# Recognizing a helix, loop and strand on a NIPSNAP family protein

A surface rich in alanine offers little for a partner to grip. The site considered here, on a NIPSNAP family protein from Mycolicibacterium cosmeticum, runs from a helix through a loop into a strand, mixing small side chains with aromatic rings and scattered charges. The problem for an 81-residue helical minibinder is to cover its nonpolar parts while leaving its polar groups satisfied.

Target sequence: MLELRTYSLANEAARRRYTEDFWPGHVRSLAKYGITVHGVWTDTATDGHRVLALIGYRAGEDPHRLADAYRASTDFAADHAGFDVALITSVHTVTLEPVAGT

Starting binder sequence: SKEFMRKIQSLIEELQKLLAALRKHGGDPKIISMVKNEIKNLRKIQREGVPESMYDFILEQQGLIVPSLAKMVKQDLEARS

A model of the two together, with the target as the first chain:
């Protein structure tokens, strides 16, 4: 299963901090729990301050079980406790389905 | 809202208990810093507010960070005994 997560940040400095200071460690932590980050991108629009992440869950596993294991771990606190959550102004998550023939 | 801020204050109080335990028992300075930073972030939310559309996300995420930090603190203090 794949999901696209879209985060809006309060300003460009917050967006840069999110991509530079948070996401690399987060990617490494998630991999331990069968959660693969296929990529993290920034939106090139100058007024958007967005970060997009494509998340995959190990085949044959329940995504909720994998996510719960991560959220119950000390890796979760190590990843999140250092980031100012008030810098995130919106979060959207959508499940992606493949288009036939692609 | 008053309920959101009350829940934020409750999380701060739990974190203050963790910080006190770390200081009393000579906890890892890195973990002390993490707990202090989390308190700072929650106090910023109290002072400046956040959009109501973010309340559920913030409460869910922050409500999970506190037990995860508590587990980390417990492991650190047990390793020192």
């Amino acid at each position: 299963m794949l999901e696209l997560r879209t985060y809006s940040l309060a300003n460009e400095a917050a967006r840069r901090r999110y991509t530079e200071d948070f996401w690399p460690g987060h990617v490494r932590s998630l991999a331990k729990y069968g959660i693969t980050v296929h990529g993290v991108w920034t939106d090139t629009a100058t007024d958007g301050h967005r970060v997009l992440a494509l998340i995959g869950y190990r085949a044959g596993e329940d995504p909720h079980r994998l996510a719960d294991a991560y959220r119950a771990s000390t890796d979760f606190a190590a990843d999140h406790a250092g980031f100012d959550v008030a810098l995130i102004t919106s979060v959207h998550t959508v499940t992606l389905e493949p288009v036939a023939g692609t | 809202s008053k309920e959101f801020m009350r829940k934020i204050q409750s999380l701060i109080e739990e974190l203050q208990k963790l910080l006190a335990a770390l200081r009393k028992h000579g906890g890892d300075p890195k973990i002390i810093s993490m707990v202090k930073n989390e308190i700072k972030n929650l106090r910023k939310i109290q002072r400046e507010g956040v959009p109501e559309s973010m309340y559920d996300f913030i409460l869910e995420q922050q409500g999970l960070i506190v037990p995860s930090l508590a587990k980390m603190v417990k492991q650190d203090l047990e390793a020192r005994s």

All structures here are predicted, and every outcome is computed from them rather than measured. The binder initially meets the site with its second and third helices. Each step makes substitutions in the incumbent, the best design so far, and is judged against it.

## Step 1: I45M, M54Y and M72L

The binder carrying I45M, M54Y and M72L is predicted to fall far short of the starting design. Originally, M54 lies against target I88, T89 and S90, M72 covers target T74 and A78, and I45 is peripheral. The variant cannot be placed reliably, so contacts do not explain the loss.

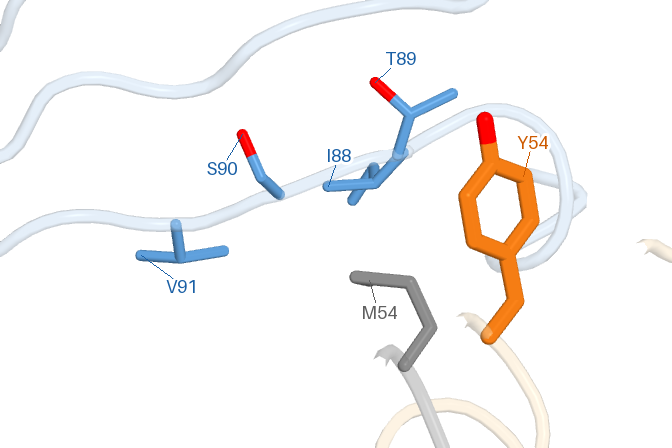
M54Y is shown with the old side chain in gray, the new in orange, and target I88, T89, S90 and V91 in blue. Dashes in these pictures mark polar contacts in a single prediction; the text goes by what most predictions agree on, which may be fewer bonds.

## Step 2: N37V, E38I and Q61Y

What N37V, E38I and Q61Y produce is much weaker predicted binding. I38 gains packing against target A81, which V37 only grazes, but Y61 loosens the glutamine's contact with target H80. Binder N41 also loses its hydrogen bond to the target F83 backbone. The added nonpolar surface apparently fails to compensate.

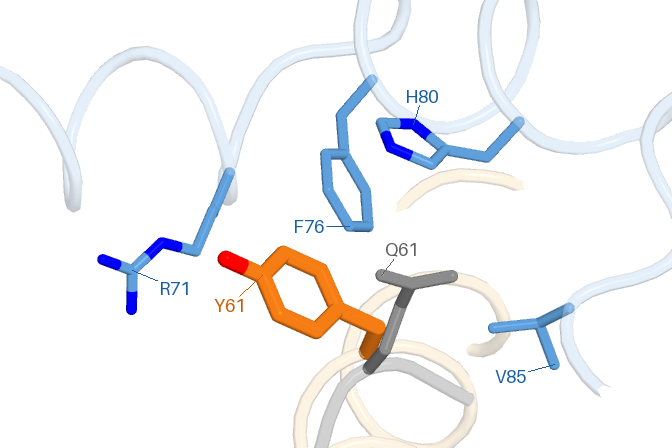
Q61Y is shown with target R71, F76, H80 and V85.

## Step 3: E38Q, M54R and Q61M

Against the target, the E38Q, M54R and Q61M variant is expected to perform on par with the incumbent, which stays. R54 retains only target T89 of the methionine's partners, position 61 shifts from target H80 to V85, and Q38 remains marginal. Binder N37 gains a hydrogen bond to the target backbone as N41 loses one, suggesting an even trade.

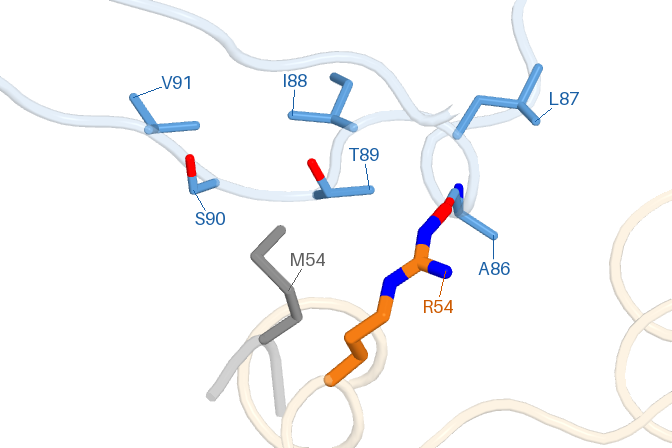
M54R is shown beside target A86 through V91.

## Step 4: M54R, Q62F and I65L

With M54R, Q62F and I65L, the binder is predicted to outperform the incumbent, and all three are carried forward. R54 now hydrogen-bonds to the backbone of target A86 and I88, as a methionine side chain cannot. F62 presents a ring to target V85, while L65 keeps target F76 and exchanges H80 and A81 for A77. Each may help, but the credit belongs to the set.

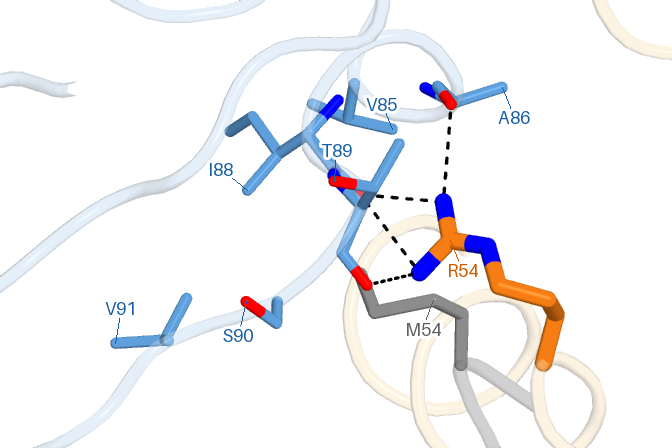
M54R is shown near target A86, I88 and T89.

## Step 5: I58M, L64I and Q75D

Together, I58M, L64I and Q75D produce far weaker modelled binding. Their partners are unchanged: M58 meets target A86, I64 meets target R71 and F76, and D75 brushes target T74. Binder K71 loses a hydrogen bond to the target A72 backbone, but other contacts form, leaving the size of the decline unexplained.

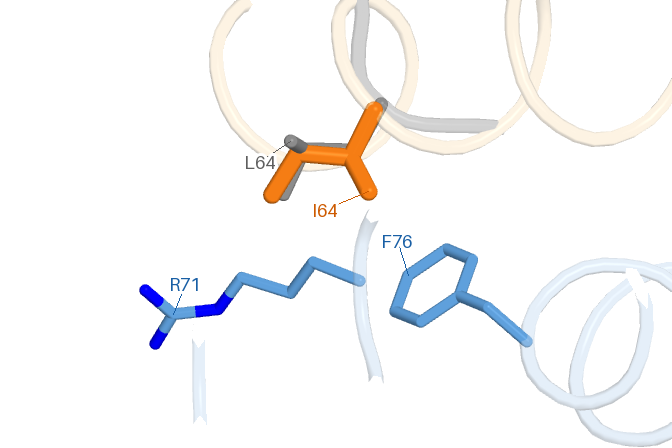
L64I is shown with target R71 and F76.

## Step 6: F57W

The F57W variant performs about as well as the incumbent in prediction and is not retained. Either ring rests on target I88 and V91, so this nonpolar patch seems to accommodate the larger indole without rewarding it.

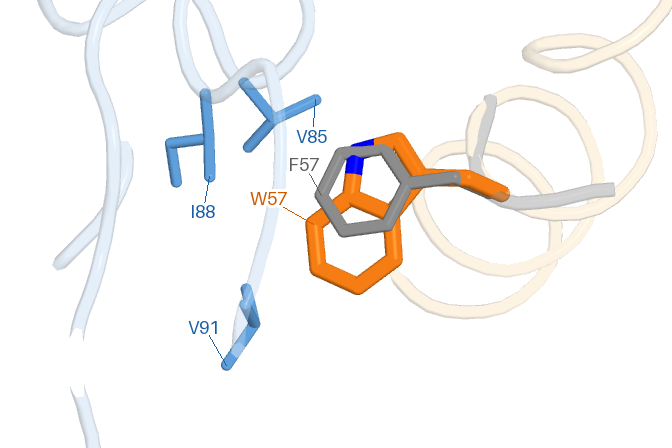
F57W is shown with target V85, I88 and V91.

## Step 7: L65V

The binder carrying L65V is predicted to underperform the incumbent. Valine keeps target F76 but touches H80 in place of A77. Leucine's longer reach may fit the target helix better, and valine's branching near the backbone may also suit the binder's own helix less well.

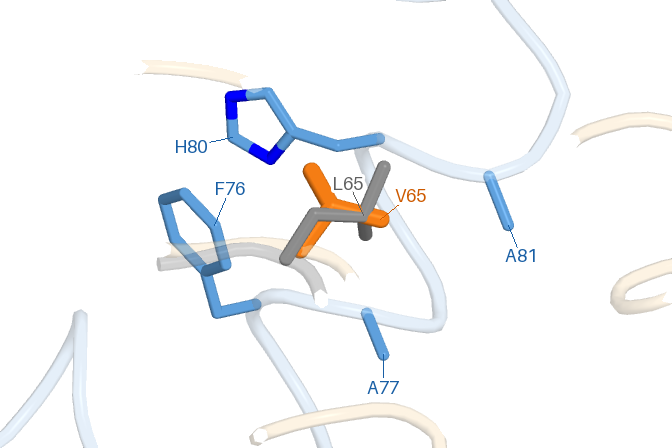
L65V is shown with target F76, A77, H80 and A81.

## Step 8: N37F

What N37F produces is tighter predicted binding, and it joins the incumbent. In the binder's second helix, the asparagine's hydrogen bond to the target A81 backbone gives way to a ring lying across target G82, F83 and D84. Glycine lets a flat ring approach the main chain closely, and covering this loop plausibly outweighs the lost bond.

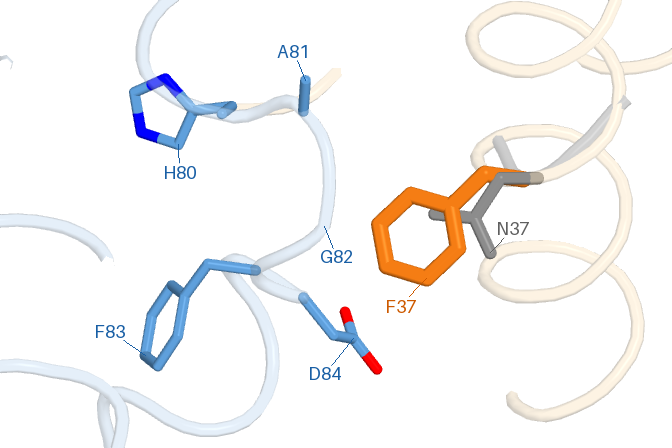
N37F is shown beside target H80 through D84.

## Step 9: N41R, L65Y and M72H

Against the target, the N41R, L65Y and M72H variant is computed to perform far worse. In the incumbent, N41 touches target D84, L65 meets target F76, A77 and H80, and M72 covers target T74 and A78. No dependable arrangement emerges for the variant, so the cause remains open.

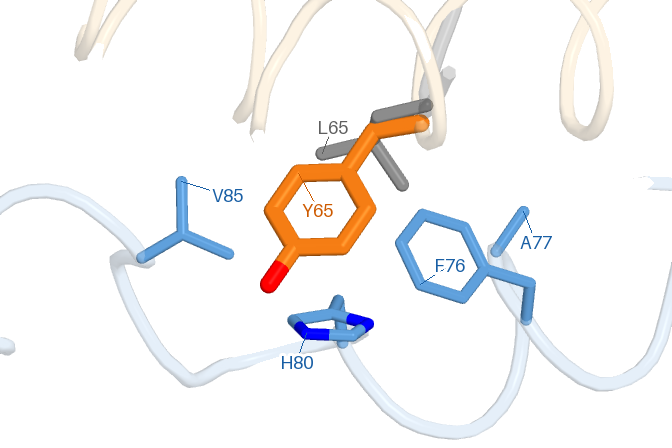
L65Y is shown near target F76, A77, H80 and V85, with the variant laid onto the earlier design's pose.

## Step 10: R54H, S68F and Q75Y

With R54H, S68F and Q75Y, predicted binding falls far below the incumbent's. The replaced R54 bonds to the backbone of target A86, I88 and T89, and S68 to that of target S73 and A77, while Q75 is marginal. Phenylalanine has no hydroxyl to stand in for serine's, a possible cost, but the new complex is too uncertain to interpret.

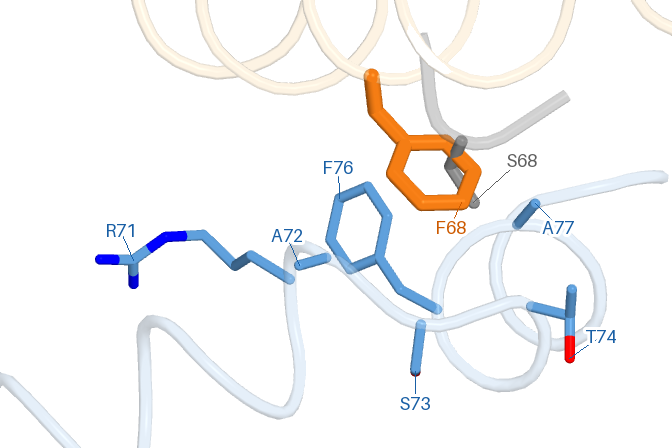
S68F is shown near target S73, T74, F76 and A77.

## Step 11: L65Y, S68D and Q75D

Combining L65Y, S68D and Q75D yields much weaker predicted binding, again without a trustworthy placement. L65 and S68 both lie against target F76 and A77 in the incumbent. Extra bulk and a carboxylate may be hard to accommodate there, though neither is tested alone.

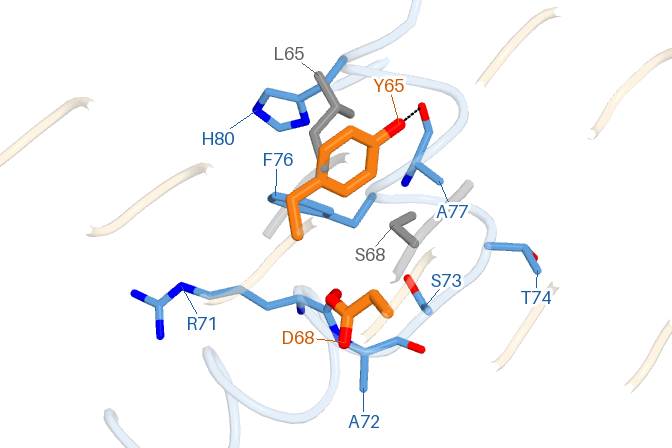
L65Y and S68D are shown near target S73, F76, A77 and H80.

## Step 12: R54Y

The R54Y variant is expected to bind less well than the incumbent. Tyrosine still rests against target T89, but the hydrogen bonds to the target backbone disappear. This single substitution suggests that arginine's value lies in a flexible chain tipped with donors that can reach several carbonyls.

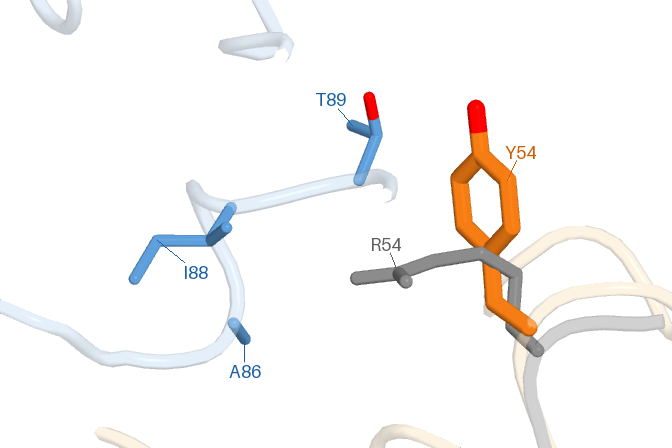
R54Y is shown with target A86, I88 and T89.

## Step 13: S68Q

The binder carrying S68Q is predicted to trail the incumbent by a wide margin. Glutamine touches target A72 and S73, giving up serine's hydrogen bonds to the target backbone and its packing against target F76 and A77. Polarity alone seems insufficient where the helices approach so closely.

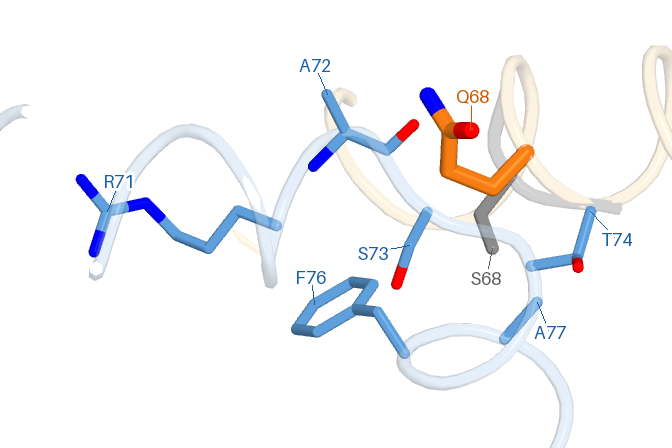
S68Q is shown near target A72, S73, F76 and A77.

## Step 14: N41I, L64R and L65Y

What N41I, L64R and L65Y produce is far weaker computed binding. All three keep their packing partners, and Y65 adds a hydrogen bond to the target A77 backbone. However, R64 brings a positive charge close to target R71. Repulsion is a plausible contributor, although its effect is not isolated.

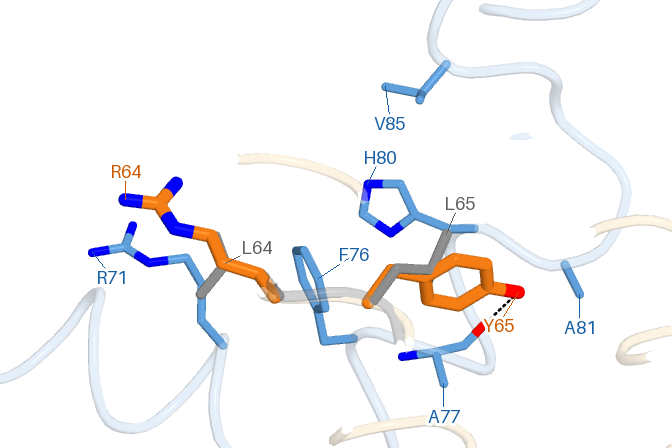
L65Y and L64R are shown near target R71, F76, A77 and H80.

## Step 15: F37W, R54H and Q75R

Against the target, the F37W, R54H and Q75R variant is predicted to fare much worse. W37 hydrogen-bonds to the target A81 backbone but leaves D84, and R75 bonds to target T74. H54 keeps target T89 while losing arginine's backbone bonds, as tyrosine does. The new hydrogen bonds apparently do not repay the losses.

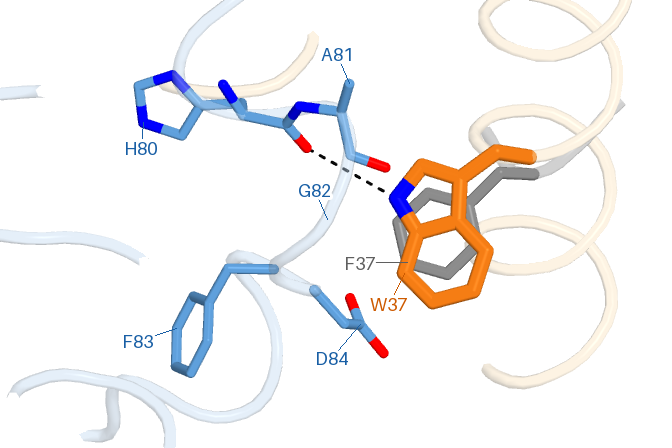
F37W is shown beside target H80 through D84.

## Step 16: K71L

With K71L, the binder roughly matches the incumbent in predicted binding, and lysine stays. Both side chains lean on target T74, which suggests that this contact depends more on hydrocarbon than on charge.

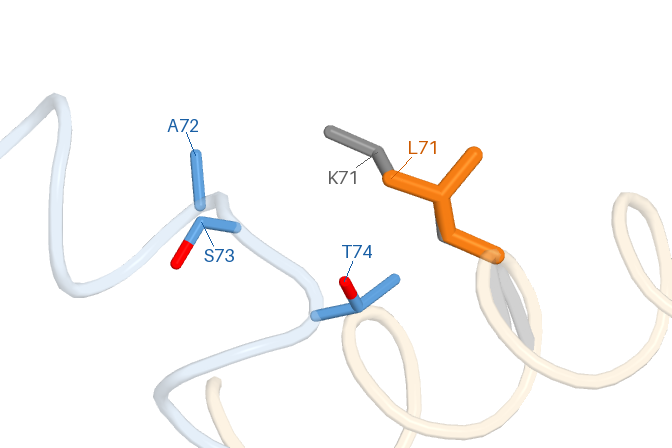
K71L is shown with target A72, S73 and T74.

## Step 17: F37V, R54Q and F57M

The result of F37V, R54Q and F57M is weaker modelled binding. V37 only skims target G82, Q54 keeps a backbone bond to target A86 alone, and M57 holds target I88 but loses V91. New contacts elsewhere, including a salt bridge from binder K44 to target D84, seem unable to offset the reduced coverage.

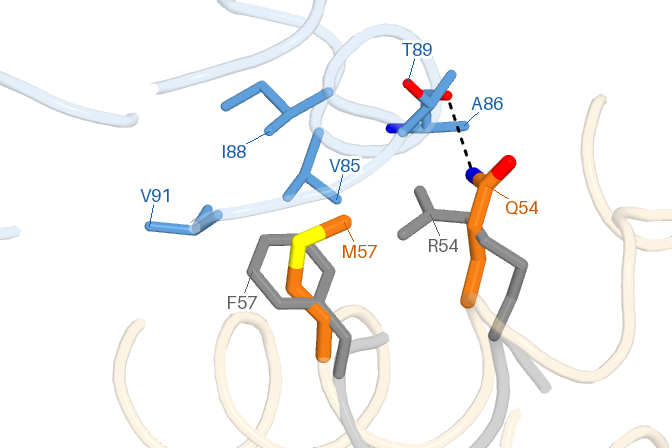
R54Q and F57M are shown near target A86, I88, T89 and V91.

## Step 18: N41Y

The N41Y variant is computed to perform far worse than the incumbent. Where asparagine simply touches target D84, tyrosine hydrogen-bonds to it and to the target A86 backbone, and reaches target V85. Meanwhile, binder F37 loses target F83 and D84, and binder F62 loses target V85. The new ring appears to displace more useful neighbors.

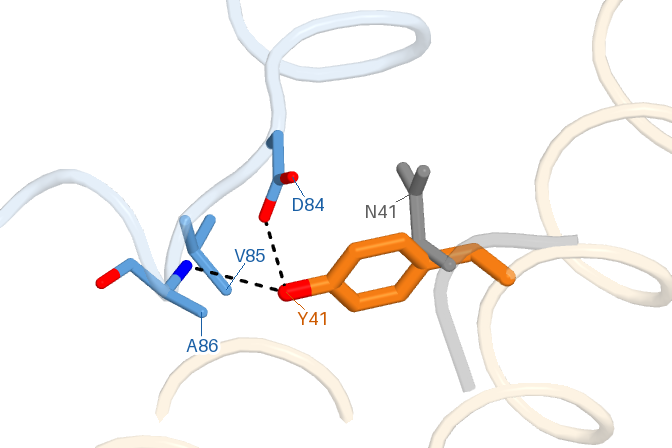
N41Y is shown with target D84, V85 and A86.

## Step 19: F37T, R54L and Q75S

The binder carrying F37T, R54L and Q75S is predicted to underperform the incumbent severely. It lacks both the ring that covers the target loop and the arginine that bonds to the target backbone. Their removal is a likely cause, but there is no reliable complex in which to check it.

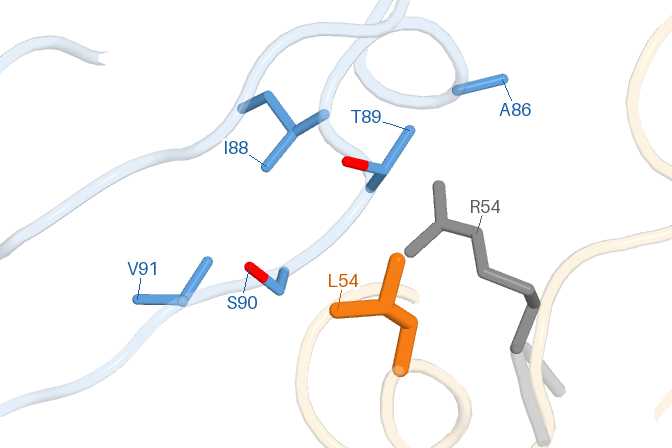
R54L is shown near target A86, I88 and T89.

## The resulting design

The best design overall comes from step 8 and carries N37F, M54R, Q62F and I65L. It is predicted to bind far better than the start, and its interface is modelled with confidence.

Final binder sequence: SKEFMRKIQSLIEELQKLLAALRKHGGDPKIISMVKFEIKNLRKIQREGVPESRYDFILEQFGLLVPSLAKMVKQDLEARS

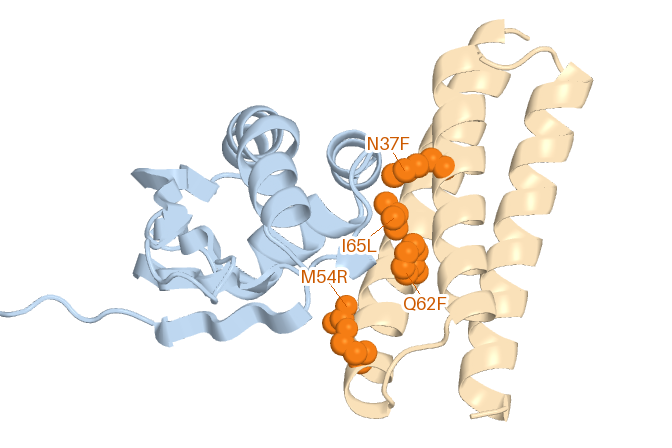
The whole final complex is shown with the target in pale blue, the binder in pale orange, and side chains that differ from the start as orange spheres.

## What this target asks of a binder

The predictions favor hydrogen bonds to the target backbone at both ends of the site: a long arginine at binder position 54 for target A86, I88 and T89, and a small serine at 68 for target S73 and A77. Between them, they favor phenylalanine at 37 over the target loop at G82 and leucine at 65 against target F76 and A77. Binder F62, L64 and M72 add nonpolar packing, though their separate contributions are untested. Position 57 accepts phenylalanine or tryptophan, and 71 lysine or leucine.

The predictions disfavor enlarging binder S68, shortening L65, giving up the backbone bonds of R54, and placing tyrosine at 41. With less certainty, since the evidence comes from combined substitutions, they also disfavor tyrosine at 65 and a positive charge at 64 beside target R71.